Student: The target is a bacterial HK97 gp10 family phage protein, or possibly one domain of it: MEIVRYRPGEAVRWLRTEADALSKGAKDHGREAVQSGDFKQRIGKAATAAAEMGKGAYTRLLHERAQASEYVLQEDRLDIVEPGRIKTVLYSSIKAIQMRSDRAIVVLESGTFLIRPFAHLTAGRVKVPIGWSRNGTEVPFELLVEELAARADVRLEEV
The starting minibinder is: MEEEFREAIREFRENGITFTDEEIESAIDRALARLKPIRKEFGLSDKQYEEARRKRLRRYFWKELLKIAKKNGDNVQLNIN

Predicted complex (target, then binder):
Amino acid sequence: MEIVRYRPGEAVRWLRTEADALSKGAKDHGREAVQSGDFKQRIGKAATAAAEMGKGAYTRLLHERAQASEYVLQEDRLDIVEPGRIKTVLYSSIKAIQMRSDRAIVVLESGTFLIRPFAHLTAGRVKVPIGWSRNGTEVPFELLVEELAARADVRLEEV
Amino acid sequence: MEEEFREAIREFRENGITFTDEEIESAIDRALARLKPIRKEFGLSDKQYEEARRKRLRRYFWKELLKIAKKNGDNVQLNIN
């Protein structure tokens, strides 16, 4: 079987852009808070800057995790590459794969683990997982799960 | 296939987001272009493979519409989970 590498490349780009926008917002609102003469306006702008700073820090951590993450479909196994570790899952050890909303539950003999996108785009009730790359080609996140199910010879179940 | 595109456009319209004919055509073209690199690698029956392709095309089209909506200034959010 072909060796296939999935990376959250699109999620990485979106997470970086979001983190940068939040950092800029925090700087701008912090500057506005210092410049405002009205006390109520200063408190409001400072609160906004603090919220953007916190959200920006969290987003930056997720960007770092996404940047280091790979899902490698080998001949007989899935390698999950994370910072400082590689988790190996033999296809033969997979008993079931269940799609639950926006994530996959991979059922093994001795436990479970999740495969999920790092982010979603939403507009009201419309929600779409951010896509990933497959050997350098942008694809929907769900293709990884479908390909894994095929290689493991299990049906992809909806739960 | 046309029904899936109409469904997507209807869902966006119900959320106050509309697109020009040119934007819809561009989203369809981009979604189809992405579908072409996907191969019969899954060991599925022909019926299962075609159903999986239809689901992927729907997701590509929705994603392209969301990108256009965000570019147009509509309220599209990046949710981090």
Where does it sit?

Tutor: Along the target's F118 to A123 strand, the neighbouring helix bearing W14, and a surface running from R125 to E146. All structures and binding effects here are computed, not measured.

Student: True or false: compared with the start, N15->E + R56->F in the binder changes binding very little.

Tutor: False; predicted binding improves greatly, making this the parent sequence. E15 keeps the hydrogen bond to target R125's backbone and adds packing there and against G124. F56 gives up a salt bridge to target E146 but spreads from P140 onto E142 and L143. A ring plausibly suits that partly hydrophobic patch, though either mutation could be responsible.

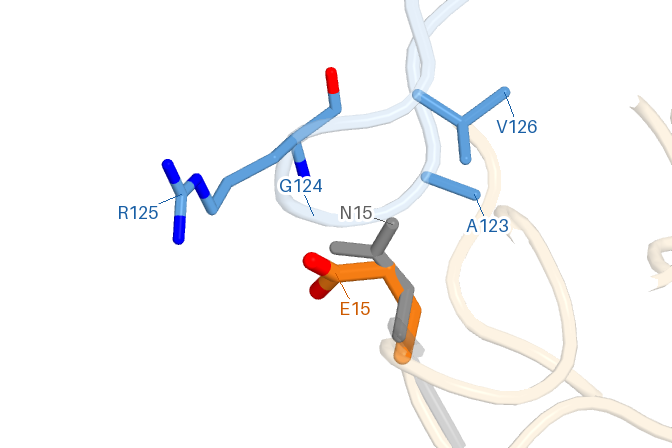
N15->E near target G124 and R125, with the old binder laid onto the new pose (old side chain gray, new orange, target blue). These views use one predicted model apiece and draw its polar contacts as dashes; the discussion ignores those that don't recur across predictions.

Student: I'm thinking about Q48->V + F56->I + K70->I. Worth it?

Tutor: Probably not; binding is predicted to fall. I56 keeps target P140 and L143 but loses E142, perhaps lacking the ring's reach. Position 48 stays peripheral, and 70 still meets target W14.

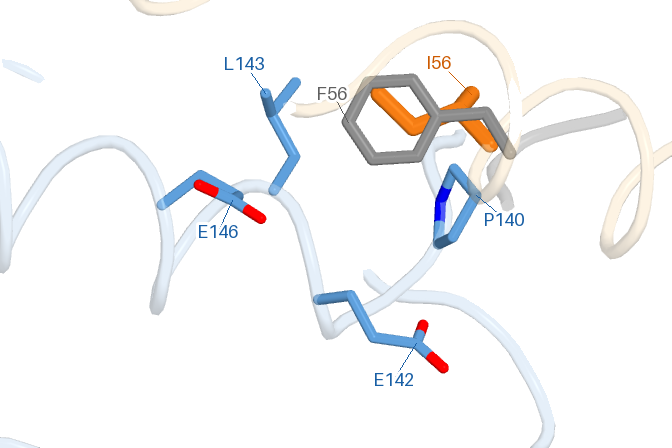
F56->I near target P140, E142 and L143.

Student: Does F12->W + K63->Y bind more tightly than the parent sequence?

Tutor: No, less tightly, as modelled. W12 adds contact with target A123. Y63 gains hydrophobic packing but trades salt bridges with target E10 and E138 for a hydrogen bond to E10. Binder E15 also loses its hold on target G124 and R125, possibly displaced by the tryptophan.

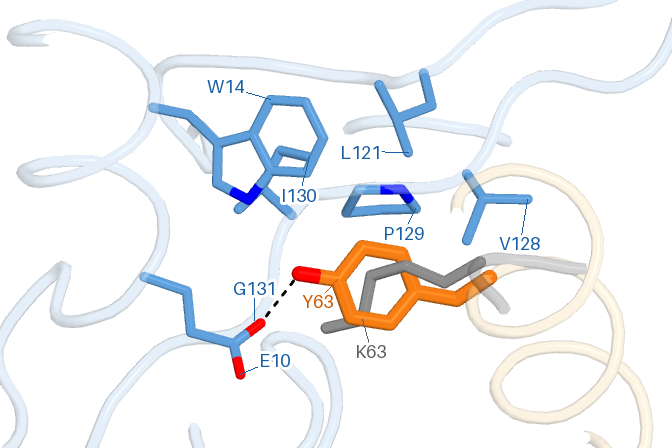
K63->Y near target E10, L121, V128 and I130.

Student: What is the expected outcome of F12->V + V76->E + I80->M?

Tutor: Probably much weaker binding. In the parent sequence, F12 rests on target V126, V76 on W14, and I80 on L62 and F118. This design cannot be placed reliably, so disrupted hydrophobic packing is only a guess.

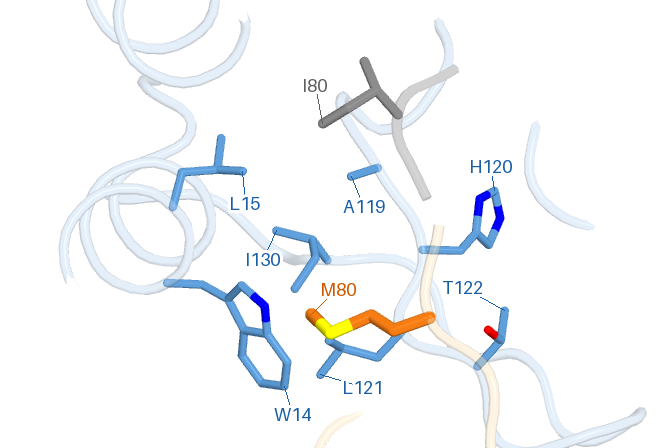
I80->M, laid onto the earlier design's pose, with target W14, L15 and A119.

Student: True or false: F56->K + N75->L + L78->V changes binding very little.

Tutor: False; predicted binding deteriorates sharply. L78 fills a pocket of target A11, W14, L15, A119, L121 and I130, whereas the shorter valine reaches only W14 and L15. K56 pairs with target E146 but loses L143, and position 75 stays marginal. Both packing losses may matter.

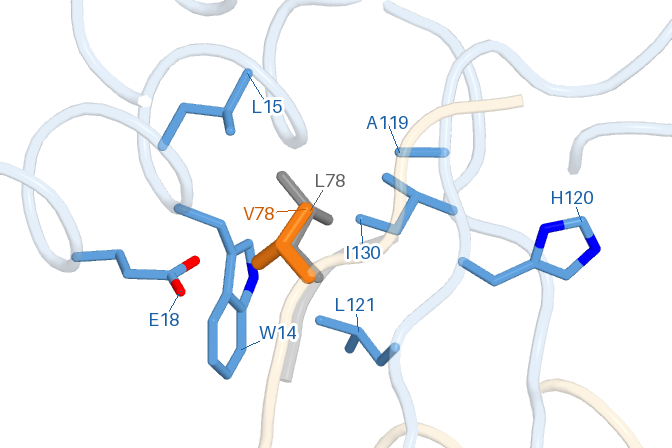
L78->V near target W14, L15, L121 and I130.

Student: Is L44->Y + F56->Y worth it?

Tutor: Probably, yes. A gain is predicted, and this becomes the parent sequence. Y56 keeps a ring against target P140 and E142, exchanging L143 contact for a hydrogen bond to E146. Y44 only grazes target L143, where leucine packed against both it and E146. Which mutation helps is unclear.

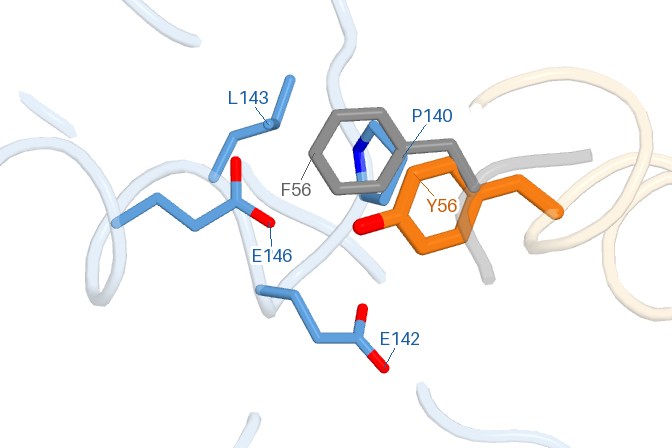
F56->Y near target P140, E142 and E146.

Student: Does F12->W + N75->S bind more tightly than this parent sequence?

Tutor: No, the prediction is less tightly. Position 12 still meets target V126, and 75 remains marginal. However, binder W62 and L66 both lose V126, so the larger ring may crowd its neighbours.

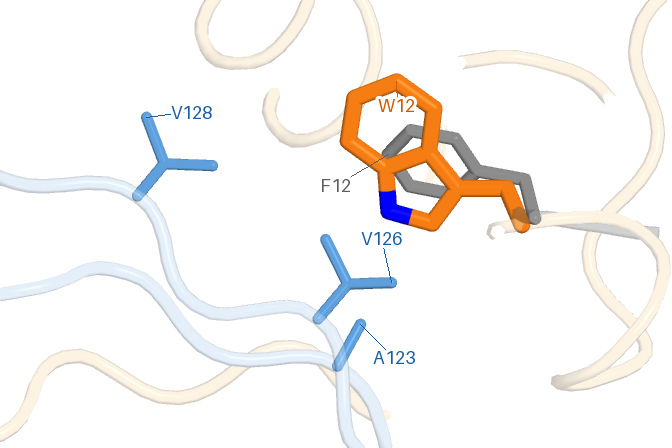
F12->W near target A123, V126 and V128.

Student: What should I expect from E15->D + R59->K + K67->R?

Tutor: Diminished binding is predicted. K59 keeps the salt bridge to target E142 but loses arginine's packing against V128 and P129. D15 swaps packing against target R125 for a salt bridge. R67 still pairs with target E10 but approaches positively charged R13. Lost packing and repulsion could both contribute.

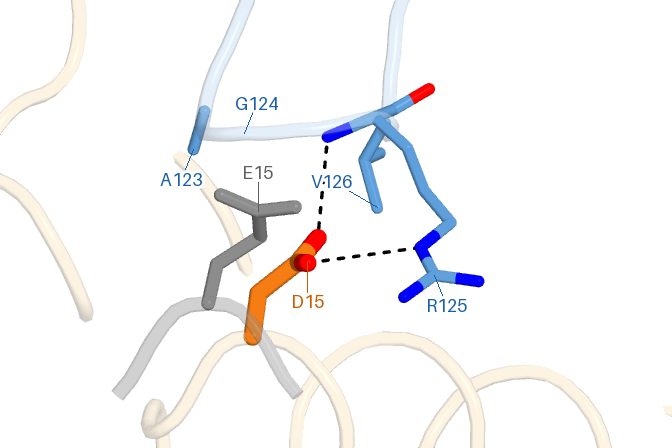
E15->D near target G124 and R125.

Student: True or false: Y56->K + Q77->S makes little difference.

Tutor: False; computed binding drops steeply. K56 forms a salt bridge with target E146 but abandons P140 and E142. S77 preserves backbone pairing with target T122 and adds a hydrogen bond, so the missing ring seems the likelier cause.

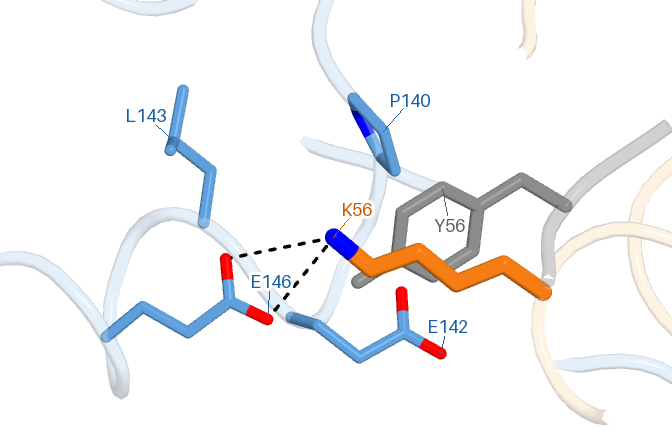
Y56->K near target P140, E142 and E146.

Student: Would F12->L + R34->L be worthwhile?

Tutor: Probably not; a large fall is predicted. L12 still touches target V126. L34 reaches target P140 and escapes R13's like charge, but forfeits the E10 salt bridge. Binder E15 also loses target R125, so weakened polar anchoring may contribute.

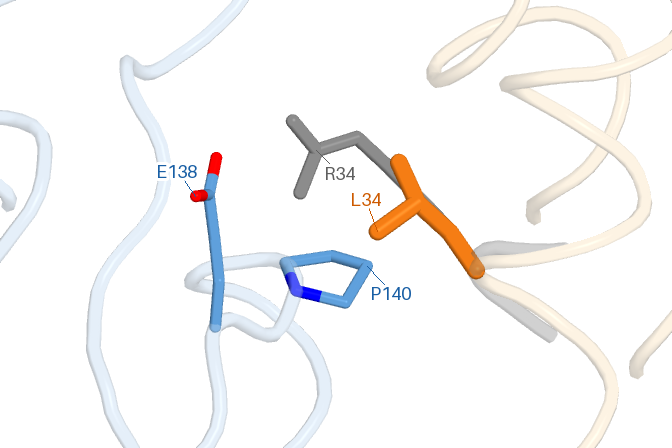
R34->L near target E138 and P140, with the old binder laid onto the new pose.

Student: Does E15->D + Y60->E + L78->F bind more tightly?

Tutor: No, about as tightly, by prediction, so the parent sequence stays. F78 contacts the same target pocket as leucine, suggesting room for a ring. E60 largely loses target P140, while D15 gains a salt bridge to target R125; these effects might cancel.

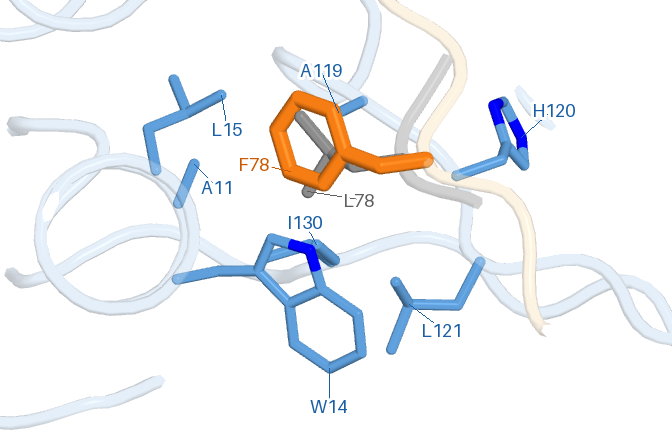
L78->F near target W14, L15, L121 and I130.

Student: What is the expected outcome of P37->A + Y56->F + W62->M?

Tutor: Probably improved binding, and this becomes the parent sequence. F56 regains target L143 while losing the E146 hydrogen bond. M62 keeps target V128 but loses V126. Position 37 only brushes target T137 either way; alanine may steady the binder's second helix, where proline fits poorly. Contacts alone don't settle it.

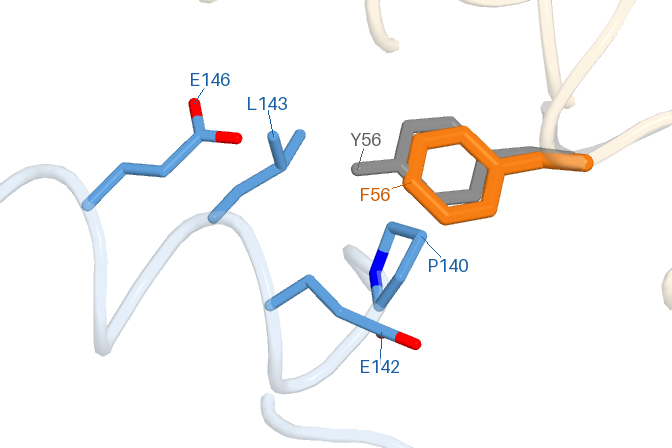
Y56->F near target P140, E142 and L143.

Student: True or false: against this parent sequence, E15->D + L66->K changes little.

Tutor: False; modelled binding deteriorates greatly. L66 lies against target L121, V126 and V128. Lysine keeps those contacts and hydrogen-bonds to V126's backbone, but burying its charge there is probably costly. D15 loses packing against target R125, although it also appeared in a neutral design.

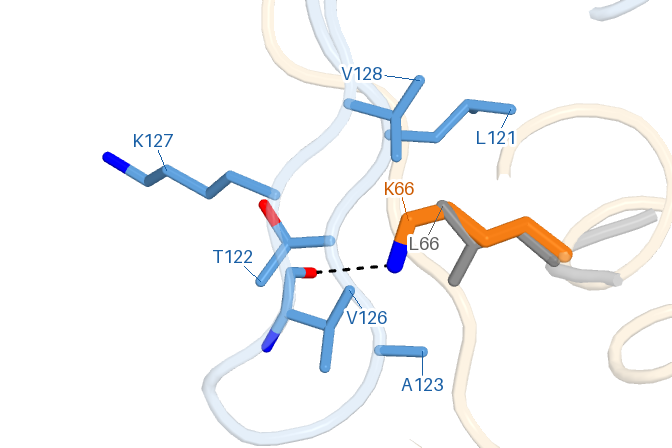
L66->K near target L121, V126 and V128.

Student: How about F42->I + K63->T? Worth it?

Tutor: Not for binding; little change is expected, and neither is kept. I42 retains target R134 and L143 but loses V139. T63 gives up salt bridges to target E10 and E138, suggesting they are dispensable and may not explain the earlier K63->Y design's decline.

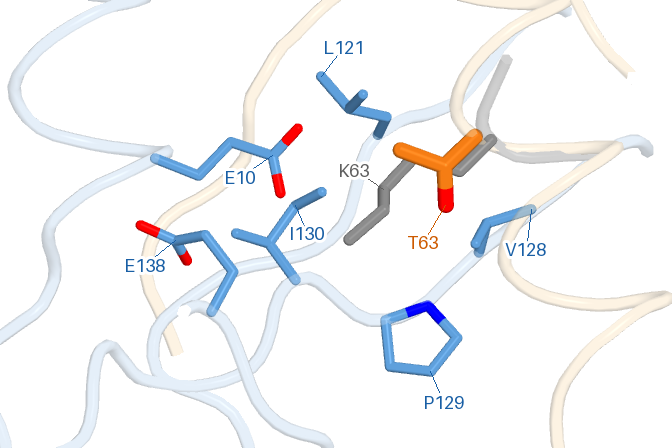
K63->T near target E10, V128 and E138.

Student: Does F56->Y + K67->N bind more tightly?

Tutor: No, predicted binding is about equal, so the parent sequence stands. Y56 holds target P140 and E142 without L143, and N67 loses the salt bridge to target E10. Either ring seems acceptable at 56, so the gains accompanying earlier swaps between them may owe more to the other mutations.

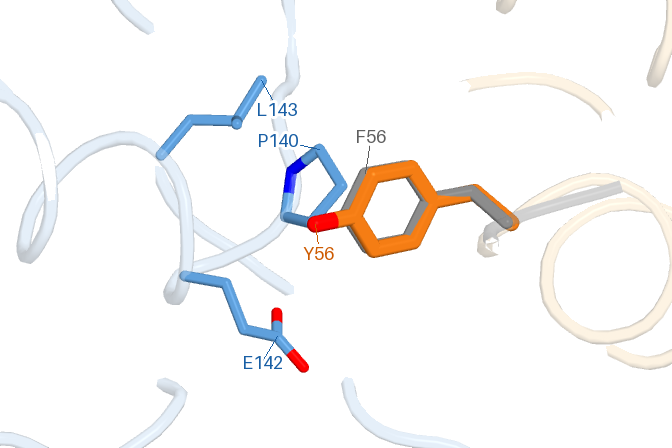
F56->Y near target P140, E142 and L143.

Student: What is expected of R34->Y + Y60->K + N81->W?

Tutor: Probably diminished binding. W81 keeps target R116 but loses asparagine's hydrogen bonds to P117, F118 and H120, perhaps loosening the strand's end. K60 leaves target P140, and Y34 trades the salt bridge with target E10 for a hydrogen bond to E138's backbone.

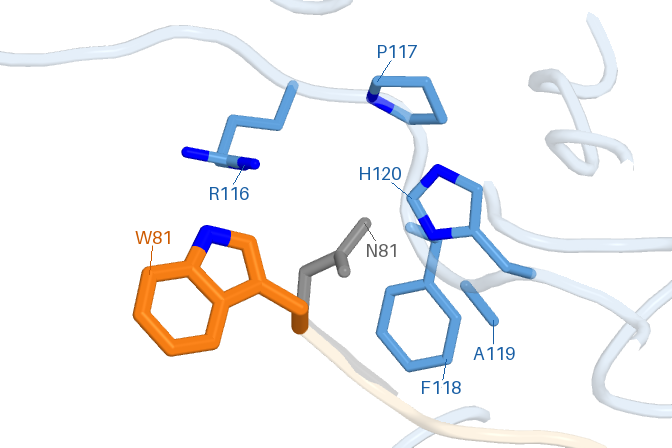
N81->W near target R116, P117, F118 and H120.

Student: Which design ranks best overall?

Tutor: The one carrying N15->E + P37->A + L44->Y + R56->F + W62->M, predicted to bind far better than the start: MEEEFREAIREFREEGITFTDEEIESAIDRALARLKAIRKEFGYSDKQYEEARRKFLRRYFMKELLKIAKKNGDNVQLNIN

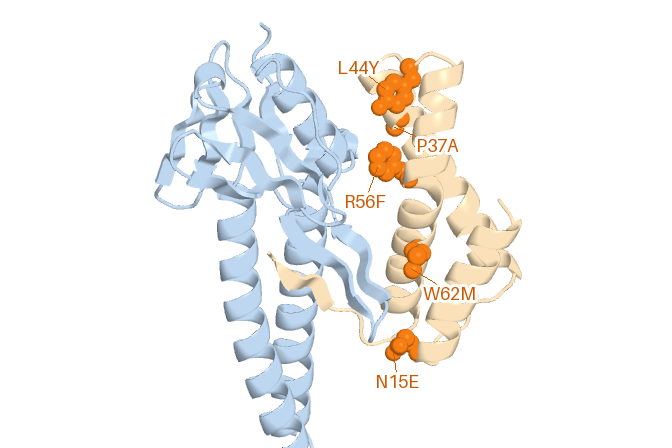
The final complex, with the target pale blue, the binder pale orange and side chains differing from the start as orange spheres.

Student: So what does this target want from a binder?

Tutor: Mutations came in groups, so each preference is an inference. The predictions favor phenylalanine or tyrosine at binder position 56, over target P140 and E142; leucine at 66, against target L121, V126 and V128; and leucine or phenylalanine at 78, in the pocket by target W14. They also favor binder residues 77 to 81 pairing with the target's strand and ending in asparagine, with V76 and I80 supplying hydrophobic contact. Around these, binder F12 and E15 hold target V126 and R125, while binder R34 and R59 combine salt bridges with packing.

They disfavor lysine at 56 or 66, a smaller side chain at 78, and resizing F12. Above all, avoid giving up hydrophobic packing just to gain a salt bridge.